# Shaping a nanobody against a snail RPA subunit

The surface covered by the starting nanobody was mostly a pair of loops on the replication protein A 14 kDa subunit of Pomacea canaliculata. One offered a valine and a proline, the other a tyrosine beside a glutamate. Every structure and binding outcome described here is a computational estimate, and none was measured.

Target sequence: MNSNSSRHRINAALMPKYHGRQVCLLGKAKDVDPNGTYFTLTSSDGRDVRITLNEPLSEYVAGLTEVHGVVQGNSIICDNYVLFSEEASNKFDMVLYNQAVEMMEKAADYYIQGVEQE

Starting nanobody: QVQLVESGGGLVQPGGSLRLSCAASGFTFSLKIMAWFRQAPGKEREGVSWLLTSGDQTTYVDSVKDRFTISRHNANNTVYLQMNMLKPEDTAIYYCAAKNSLKGTFGAERFDYWGQGTQVTVSS

Co-folded model of the target and the binder:
């Protein structure tokens, strides 16, 4: 399975463009459902996104978290997630990450449109 | 070896408030999570709110967010649930629960200690 061809790194603002598609959303997790079926991820652009789980959580989820899943409306149906250590979280530059996400999206749109016209 | 005793339930009109208390006794230093669950007649027990005993993190089910507040007095190992703007659908038996690990699912079956429950009835 190609790890780059089916997962785009996005922020919350990009979710409408990716409805029904596999994405990677990185952010800060909070507000875990006491029943373990959802939590909130604050995206790199500062917007909150509902993360819905098919199986109840088996662990507490908070802090820097990477979510892989399918965009459904204003939420992501989570396939899996990666919790980052406190050390990794302390070194992480969320502002730079968000700038990179937005730049990569603009570059992809430009190249894709050019190639398809050829 | 941990005992939980709830108090503060009762009958209240819609829009009213109640404060539930859960006093923990015994070997309480091992507890990592203290929580409130509720069970309406004919329904499964659902998580309402919980907090980490290590300090600051709390969470709430969506249906009670901004109306209910969980808090703790460290000195006496008492957890409170302040319930404001009560609605008929909040009618249930409210249970205090605790567990001594952060591991496992968040479902009721994973909690080690339970109180006997206190009835909250919201009706005109």
């Amino acid at each position: 399975m190609n790890s780059n061809s089916s997962r785009h790194r996005i922020n919350a603002a990009l979710m409408p463009k990716y409805h029904g598609r596999q994405v990677c959303l990185l952010g800060k997790a909070k507000d875990v459902d006491p029943n373990g079926t959802y939590f909130t991820l604050t995206s790199s652009d500062g917007r909150d996104v509902r993360i819905t789980l098919n199986e109840p959580l088996s662990e507490y989820v908070a802090g820097l978290t990477e979510v892989h899943g399918v965009v459904q409306g204003n939420s992501i149906i989570c396939d899996n997630y990666v919790l980052f250590s406190e050390e990794a979280s302390n070194k992480f530059d969320m502002v730079l990450y968000n700038q990179a996400v937005e730049m990569m999206e603009k570059a992809a749109d430009y190249y894709i449109q050019g190639v398809e016209q050829e | 070896q941990v005992q939980l005793v709830e108090s503060g339930g009762g009958l209240v009109q819609p829009g009213g408030s109640l404060r539930l208390s859960c006093a923990a006794s015994g070997f309480t230093f091992s507890l990592k999570i203290m929580a409130w669950f509720r069970q309406a007649p004919g329904k499964e027990r659902e998580g309402v709110s919980w907090l980490l005993t290590s300090g600051d993190q709390t969470t709430y089910v969506d249906s009670v967010k901004d109306r209910f507040t969980i808090s703790r007095h460290n000195a006496n190992n008492t957890v409170y649930l302040q319930m404001n703007m009560l609605k008929p659908e909040d009618t249930a038996i409210y249970y205090c629960a605790a567990k001594n690990s952060l591991k496992g699912t968040f479902g009721a079956e994973r909690f080690d200690y339970w109180g006997q429950g206190t009835q909250v009835t919201v009706s005109s």

Numbering runs sequentially along each chain, with no antibody scheme. Target residues are labelled as such, and all others belong to the nanobody.

At the start, W50, L52 and Q57 of CDR2 gathered around target Y60, while T59 and the CDR3 residue F106 lay against target V32 and P34. A script chose the mutations, and each mutant was built from and compared with the incumbent, the best design so far.

## CDR2 and the surface around target Y60

With L52->E/G55->F, predicted binding was far stronger. G55 had made no lasting contact, but the phenylalanine ring lay across target A62, G63, E86 and S89, where small residues plausibly left room for a flat side chain. E52 kept the leucine's contact with target Y60 and added A62.

The nanobody also shifted. S54 gained a hydrogen bond to target E86 and I33 met target Y60, while some starting hydrogen bonds disappeared, including those from the framework backbone to target N35 and Y38. The new ring is a tempting explanation, though neither mutation was tested alone. This mutant became the incumbent.

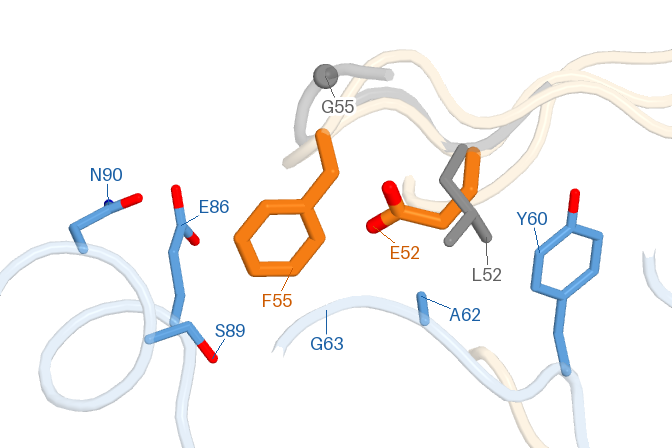
L52->E/G55->F near target Y60, A62, G63, E86 and S89, with the old binder laid onto the new pose, old side chains gray, new ones orange and target residues blue. Only one of the repeated predictions is pictured each time, with dashes for its possible hydrogen bonds; the text goes by what most predictions agree on, which may be fewer bonds.

E52->D/G104->L ranked far worse, and the model could not place it reliably. Aspartate shortened the side chain that had reached target Y60 and A62, and leucine replaced a glycine whose backbone bonded to that of target S58. Lost reach or a strained CDR3 could have been responsible.

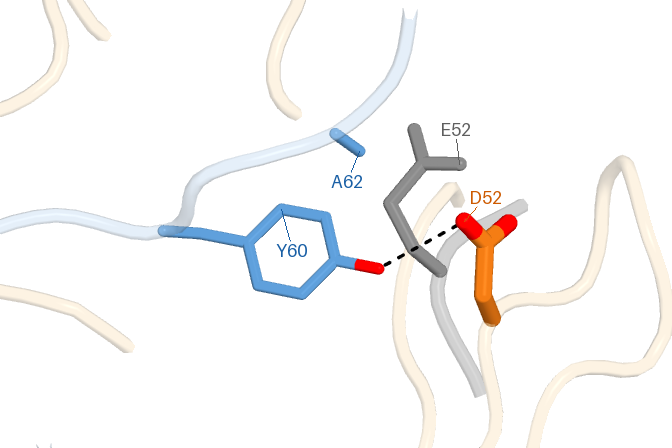
E52->D beside target Y60 and A62.

S54->E/F106->I was expected to reduce affinity sharply, and its binding position was uncertain. S54 had hydrogen-bonded to target E86, so a glutamate there would probably face a like charge. Isoleucine also removed the broad ring that had spanned target V32, P34 and Y60.

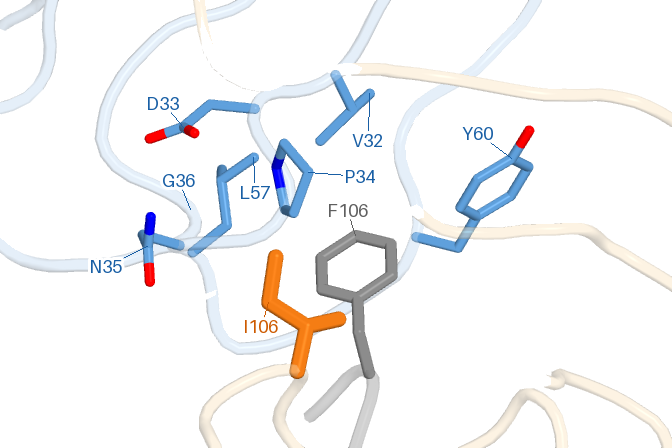
F106->I among target V32, P34 and Y60.

Predicted binding was much weaker for E52->N/L102->Y. Asparagine still touched target Y60 and A62. In CDR3, Y102 kept the backbone hydrogen bond to target Y60 but lost the leucine's packing against it. Q57 gave up its bonds to the backbone of target V61 and G63 and met target K30, suggesting that the cost spread beyond the mutated positions.

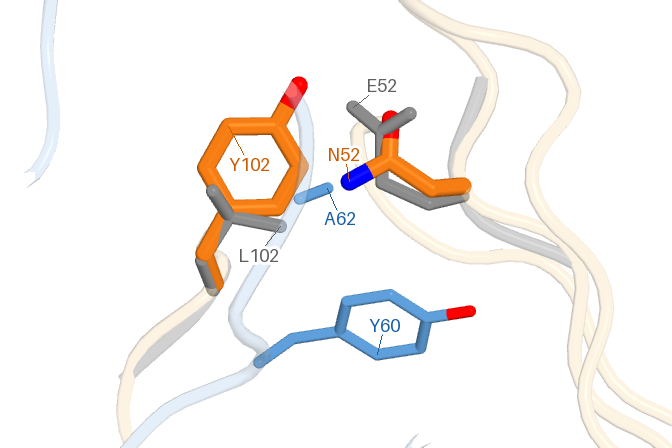
E52->N/L102->Y next to target Y60 and A62.

## Between the target's loop and helix

The mutant F55->V/T58->E/L102->I ranked far below the incumbent. No dependable complex emerged, leaving only the old contacts as clues. Valine was probably too short to stretch from target A62 to E86 and S89 in the helix. T58 had only grazed target D31 and Y60, and glutamate may have brought a repelling charge near the aspartate. Isoleucine added branching beside the backbone that bonded to target Y60.

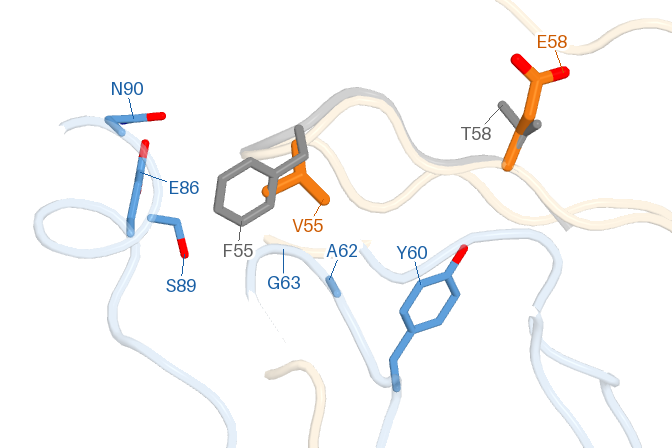
F55->V/T58->E laid onto the earlier pose, with target Y60, A62, E86 and S89.

For E52->Q/S54->P/T58->N, expected affinity fell steeply, and the model found no convincing placement. Proline removed the hydroxyl suited to bonding with target E86 and may have distorted CDR2. Glutamine kept the length of E52 without its charge, and T58 had been marginal to the interface, but their effects could not be separated.

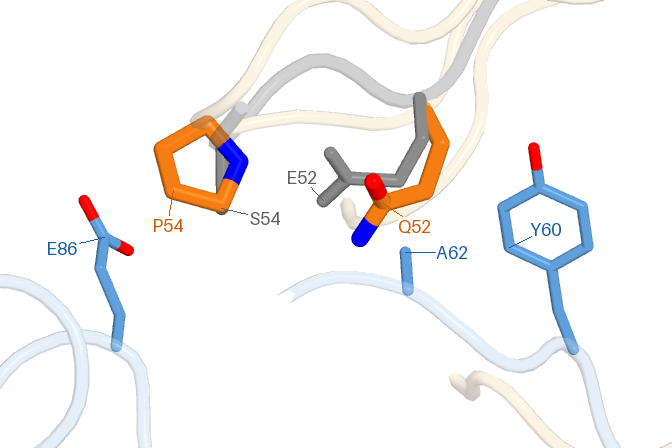
E52->Q/S54->P with target Y60, A62 and E86.

I33->L/F55->R/Q57->L gave far weaker predicted binding, with no trustworthy pose. Q57 had hydrogen-bonded to the backbone of target A29, V61 and G63, which a leucine side chain cannot do. Arginine put a flexible, charged group where the F55 ring had rested, and L33 reshaped a side chain that had touched target Y60. Any of these could have contributed.

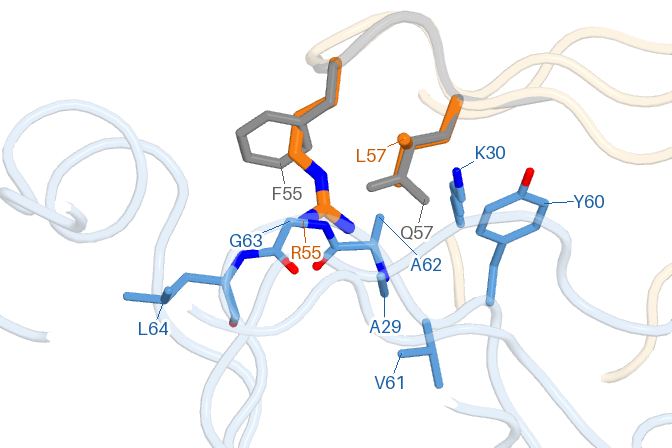
F55->R/Q57->L laid onto the earlier pose, near target A29, V61, A62 and G63.

E52->L/F55->Y/F111->Y ranked worse. The restored leucine still contacted target Y60 and A62, and Y55 covered target A62, G63 and E86 but no longer S89. Position 111 had no steady contact before or after. The extra hydroxyl at 55 may have fitted less well, or the glutamate at 52 may have offered more than packing.

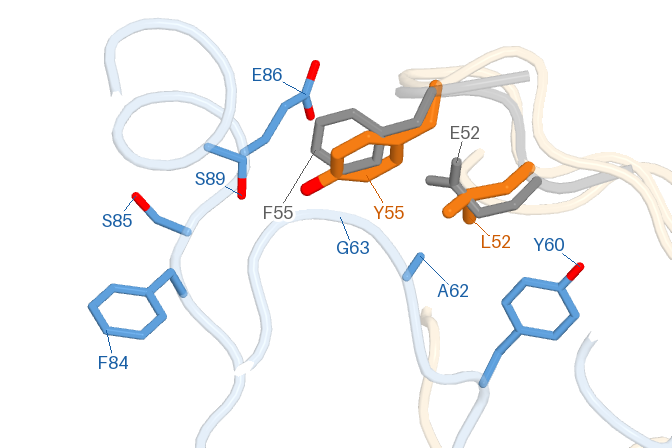
E52->L/F55->Y against target Y60, A62, G63, E86 and S89.

A large loss of affinity was predicted for E52->Y/L102->K/K103->R. Y52 retained the contacts with target Y60 and A62, but K102 kept only its backbone bond to target Y60. K103 had formed a salt bridge with target E59, whereas arginine, despite its equal charge, merely brushed target S58 and E59. T59 also came away from target P34. Together these losses plausibly outweighed a new contact between Q57 and target K30.

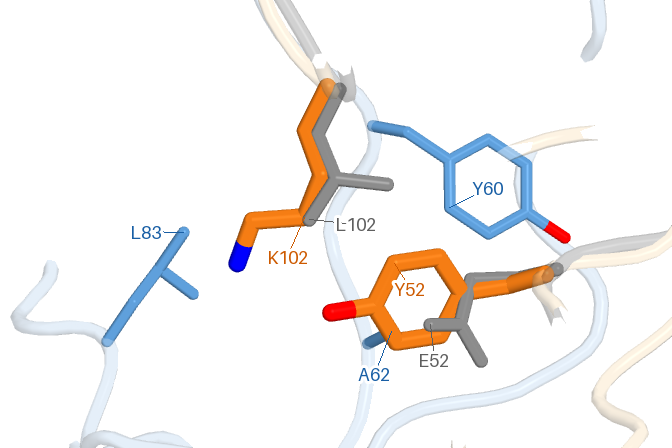
E52->Y/L102->K around target Y60, A62 and L83.

F29->S/E52->L/F55->Y ranked far worse. As before, L52 touched target Y60 and A62, and Y55 missed target S89. Position 29 made no stable contact in either form, so the contacts did not explain why this mutant fell further than its relative carrying F111->Y. F29 may have helped support the fold of CDR1.

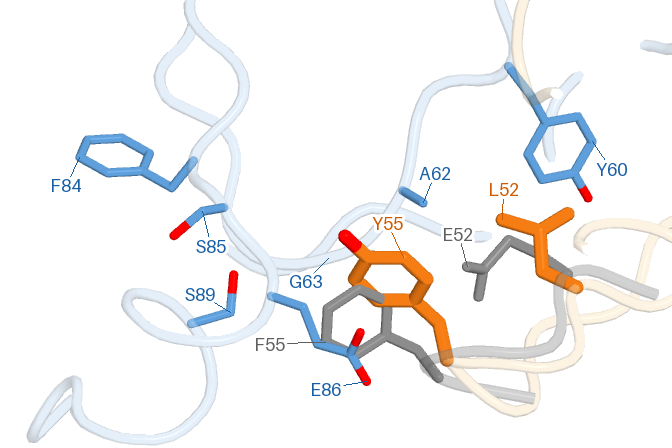
E52->L/F55->Y alongside target Y60, A62, G63, E86 and S89.

F55->Y/T59->D was expected to reduce affinity greatly. This time Y55 preserved the ring's contacts and added a hydrogen bond to target S89, while T105 reached target S58. D59 still bonded to target V32 and Y60 and gained the backbone of target D31, but it left target P34 and sat close to the negative charge of that same aspartate. Repulsion may have outweighed the added hydrogen bonds.

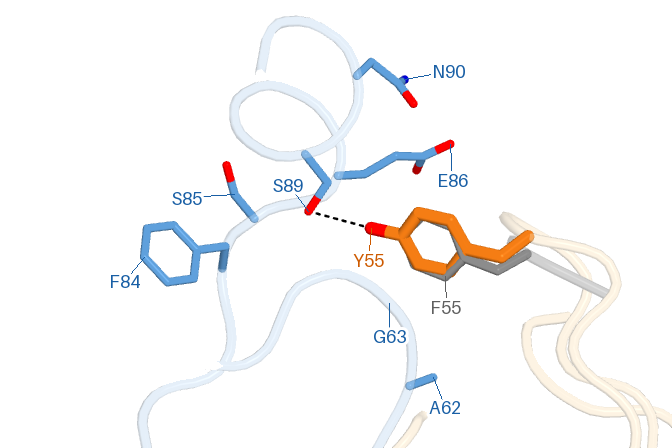
F55->Y near target A62, G63, E86 and S89.

## CDR1 and CDR3 beside target Y60

I33->M/T53->L/R110->P ranked better and became the incumbent, carrying E52 and F55 forward. Methionine lay against target Y60 as isoleucine had, and positions 53 and 110 remained without steady contacts. Elsewhere, T59 gained packing with target Y60 and Q57 with target K30. A more adaptable side chain at 33 or subtly reshaped loops could account for the gain, but no single mutation can be credited.

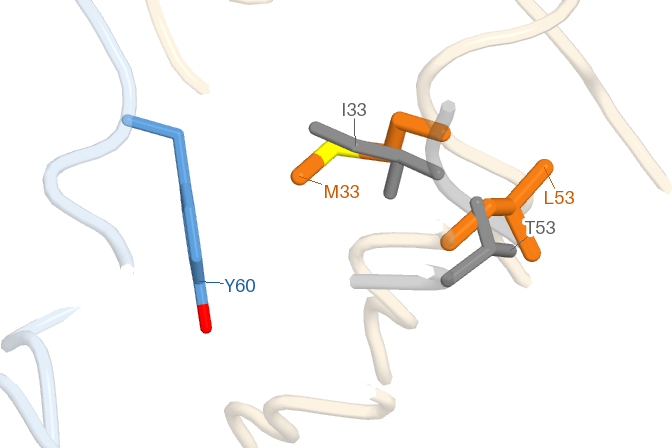
I33->M/T53->L with target Y60.

L102->Y/T105->V/G107->K was expected to enhance affinity, and all three mutations were kept in the new incumbent. Y102 held both the backbone bond and the packing with target Y60, and extended to target A62. V105 met target Y60 where threonine had made no lasting contact, while position 107 stayed unengaged. Fuller nonpolar cover of the target tyrosine is a reasonable explanation. Since L102->Y had ranked poorly alongside E52->N, its value may have depended on its neighbors, or been masked by that partner.

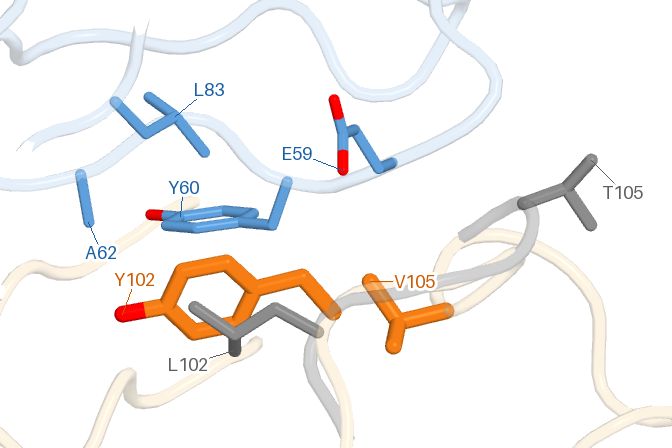
L102->Y/T105->V beside target E59, Y60, A62 and L83.

## CDR2 and position 102 around target A62

Predicted binding became far weaker with Q57->W/Y102->F. The nanobody adopted a different pose, with W57 against target R9, Y97, A100, V101 and M104, and F102 out of steady contact. Q57 had fitted against target Y60 and A62 while bonding to the backbone of target V61 and G63. The bulky indole probably could not fill that polar role, although the lost hydroxyl at 102 may also have mattered.

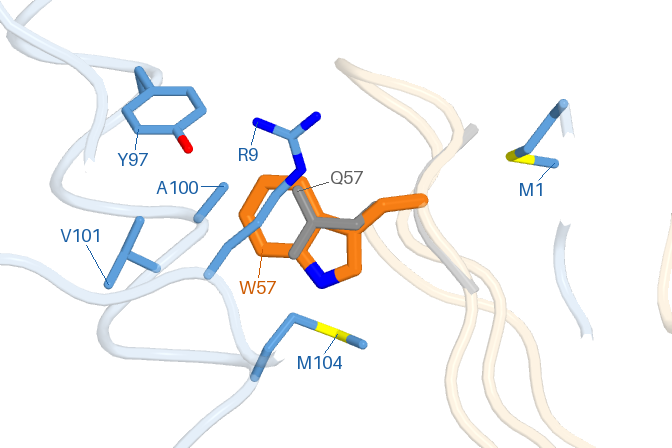
Q57->W near target R9, Y97, A100, V101 and M104, with the old binder laid onto the new pose.

S54->G/F55->L/Y102->M ranked much worse. Glycine lost the hydrogen bond to target E86, leucine reached only that glutamate out of the ring's former patch, and methionine held target Y60 but not A62. Q57 also lost its bonds to the target backbone. A regained salt bridge from K103 to target E59 evidently did not make up the difference.

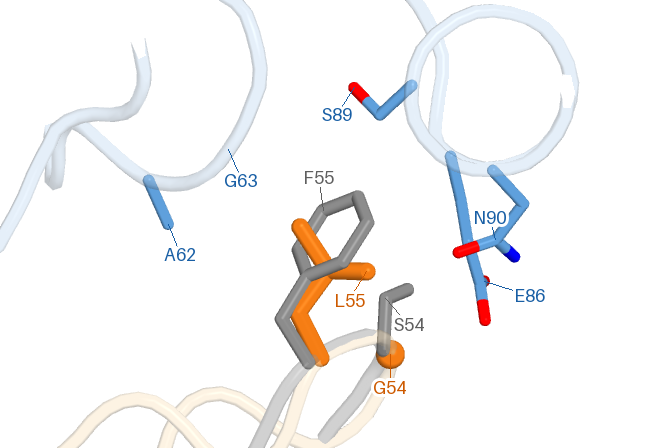
S54->G/F55->L facing target A62, G63, E86 and S89.

F55->G/Y102->L/F111->Y brought a steep drop in expected affinity. Returning to glycine erased the contacts at 55, and the unmutated S54 lost its hold on target E86, suggesting that the ring had helped position its neighbor. L102 kept its contacts with target Y60 but gave up A62, and position 111 again made no steady contact.

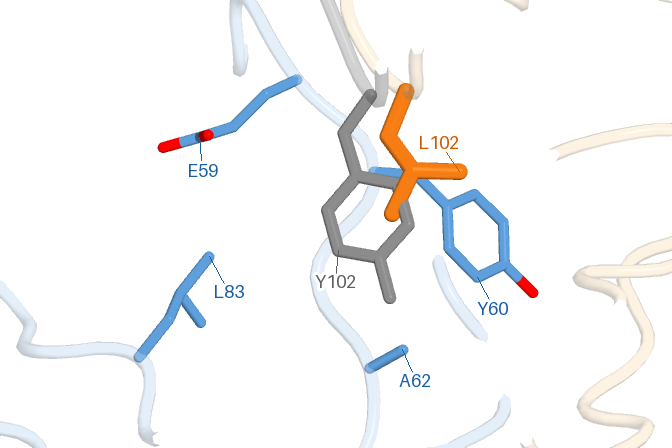
Y102->L next to target E59, Y60, A62 and L83.

## The interface as a whole

The best design combined L52->E/G55->F, I33->M/T53->L/R110->P and L102->Y/T105->V/G107->K. It ranked far better than the starting nanobody, and its interface was predicted with confidence.

Final sequence: QVQLVESGGGLVQPGGSLRLSCAASGFTFSLKMMAWFRQAPGKEREGVSWLELSFDQTTYVDSVKDRFTISRHNANNTVYLQMNMLKPEDTAIYYCAAKNSYKGVFKAEPFDYWGQGTQVTVSS

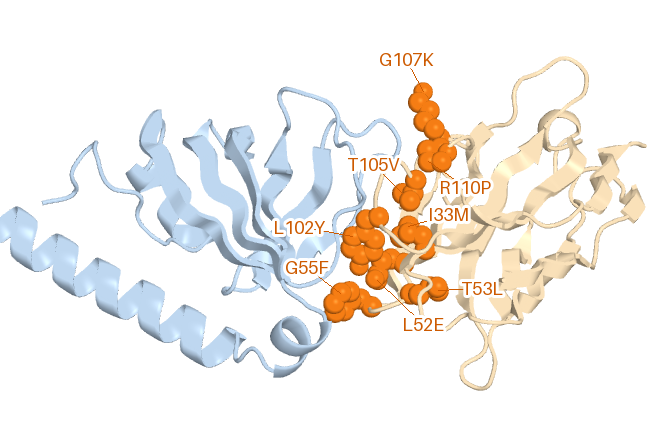
The whole final complex, with the target pale blue, the nanobody pale orange and side chains that differ from the start shown as orange spheres.

The predictions favored a binder that surrounds target Y60, here with M33, E52, Q57, T59, Y102, V105 and F106, while the backbones of Y102 and G104 pair with the same target loop. Nonpolar surfaces from W50, T59, V61 and F106 covered target P34. Toward the helix, the preferred arrangement was a phenylalanine at 55 over target A62, G63, E86 and S89, a small hydrogen-bond donor at 54, and a glutamine at 57 to reach the backbone of target V61 and G63. Every mutant that replaced E52, S54, F55 or Q57 ranked lower, although each carried other mutations too.

The predictions argued against acidic side chains facing target D31 or E86, a smaller, charged or hydroxyl-bearing replacement for F55, and a hydrophobic residue at 57. Extra hydrogen bonds or a salt bridge were not enough to lift a mutant. The favored designs widened their packing around target Y60 and A62 while keeping hydrogen bonds to that loop's backbone.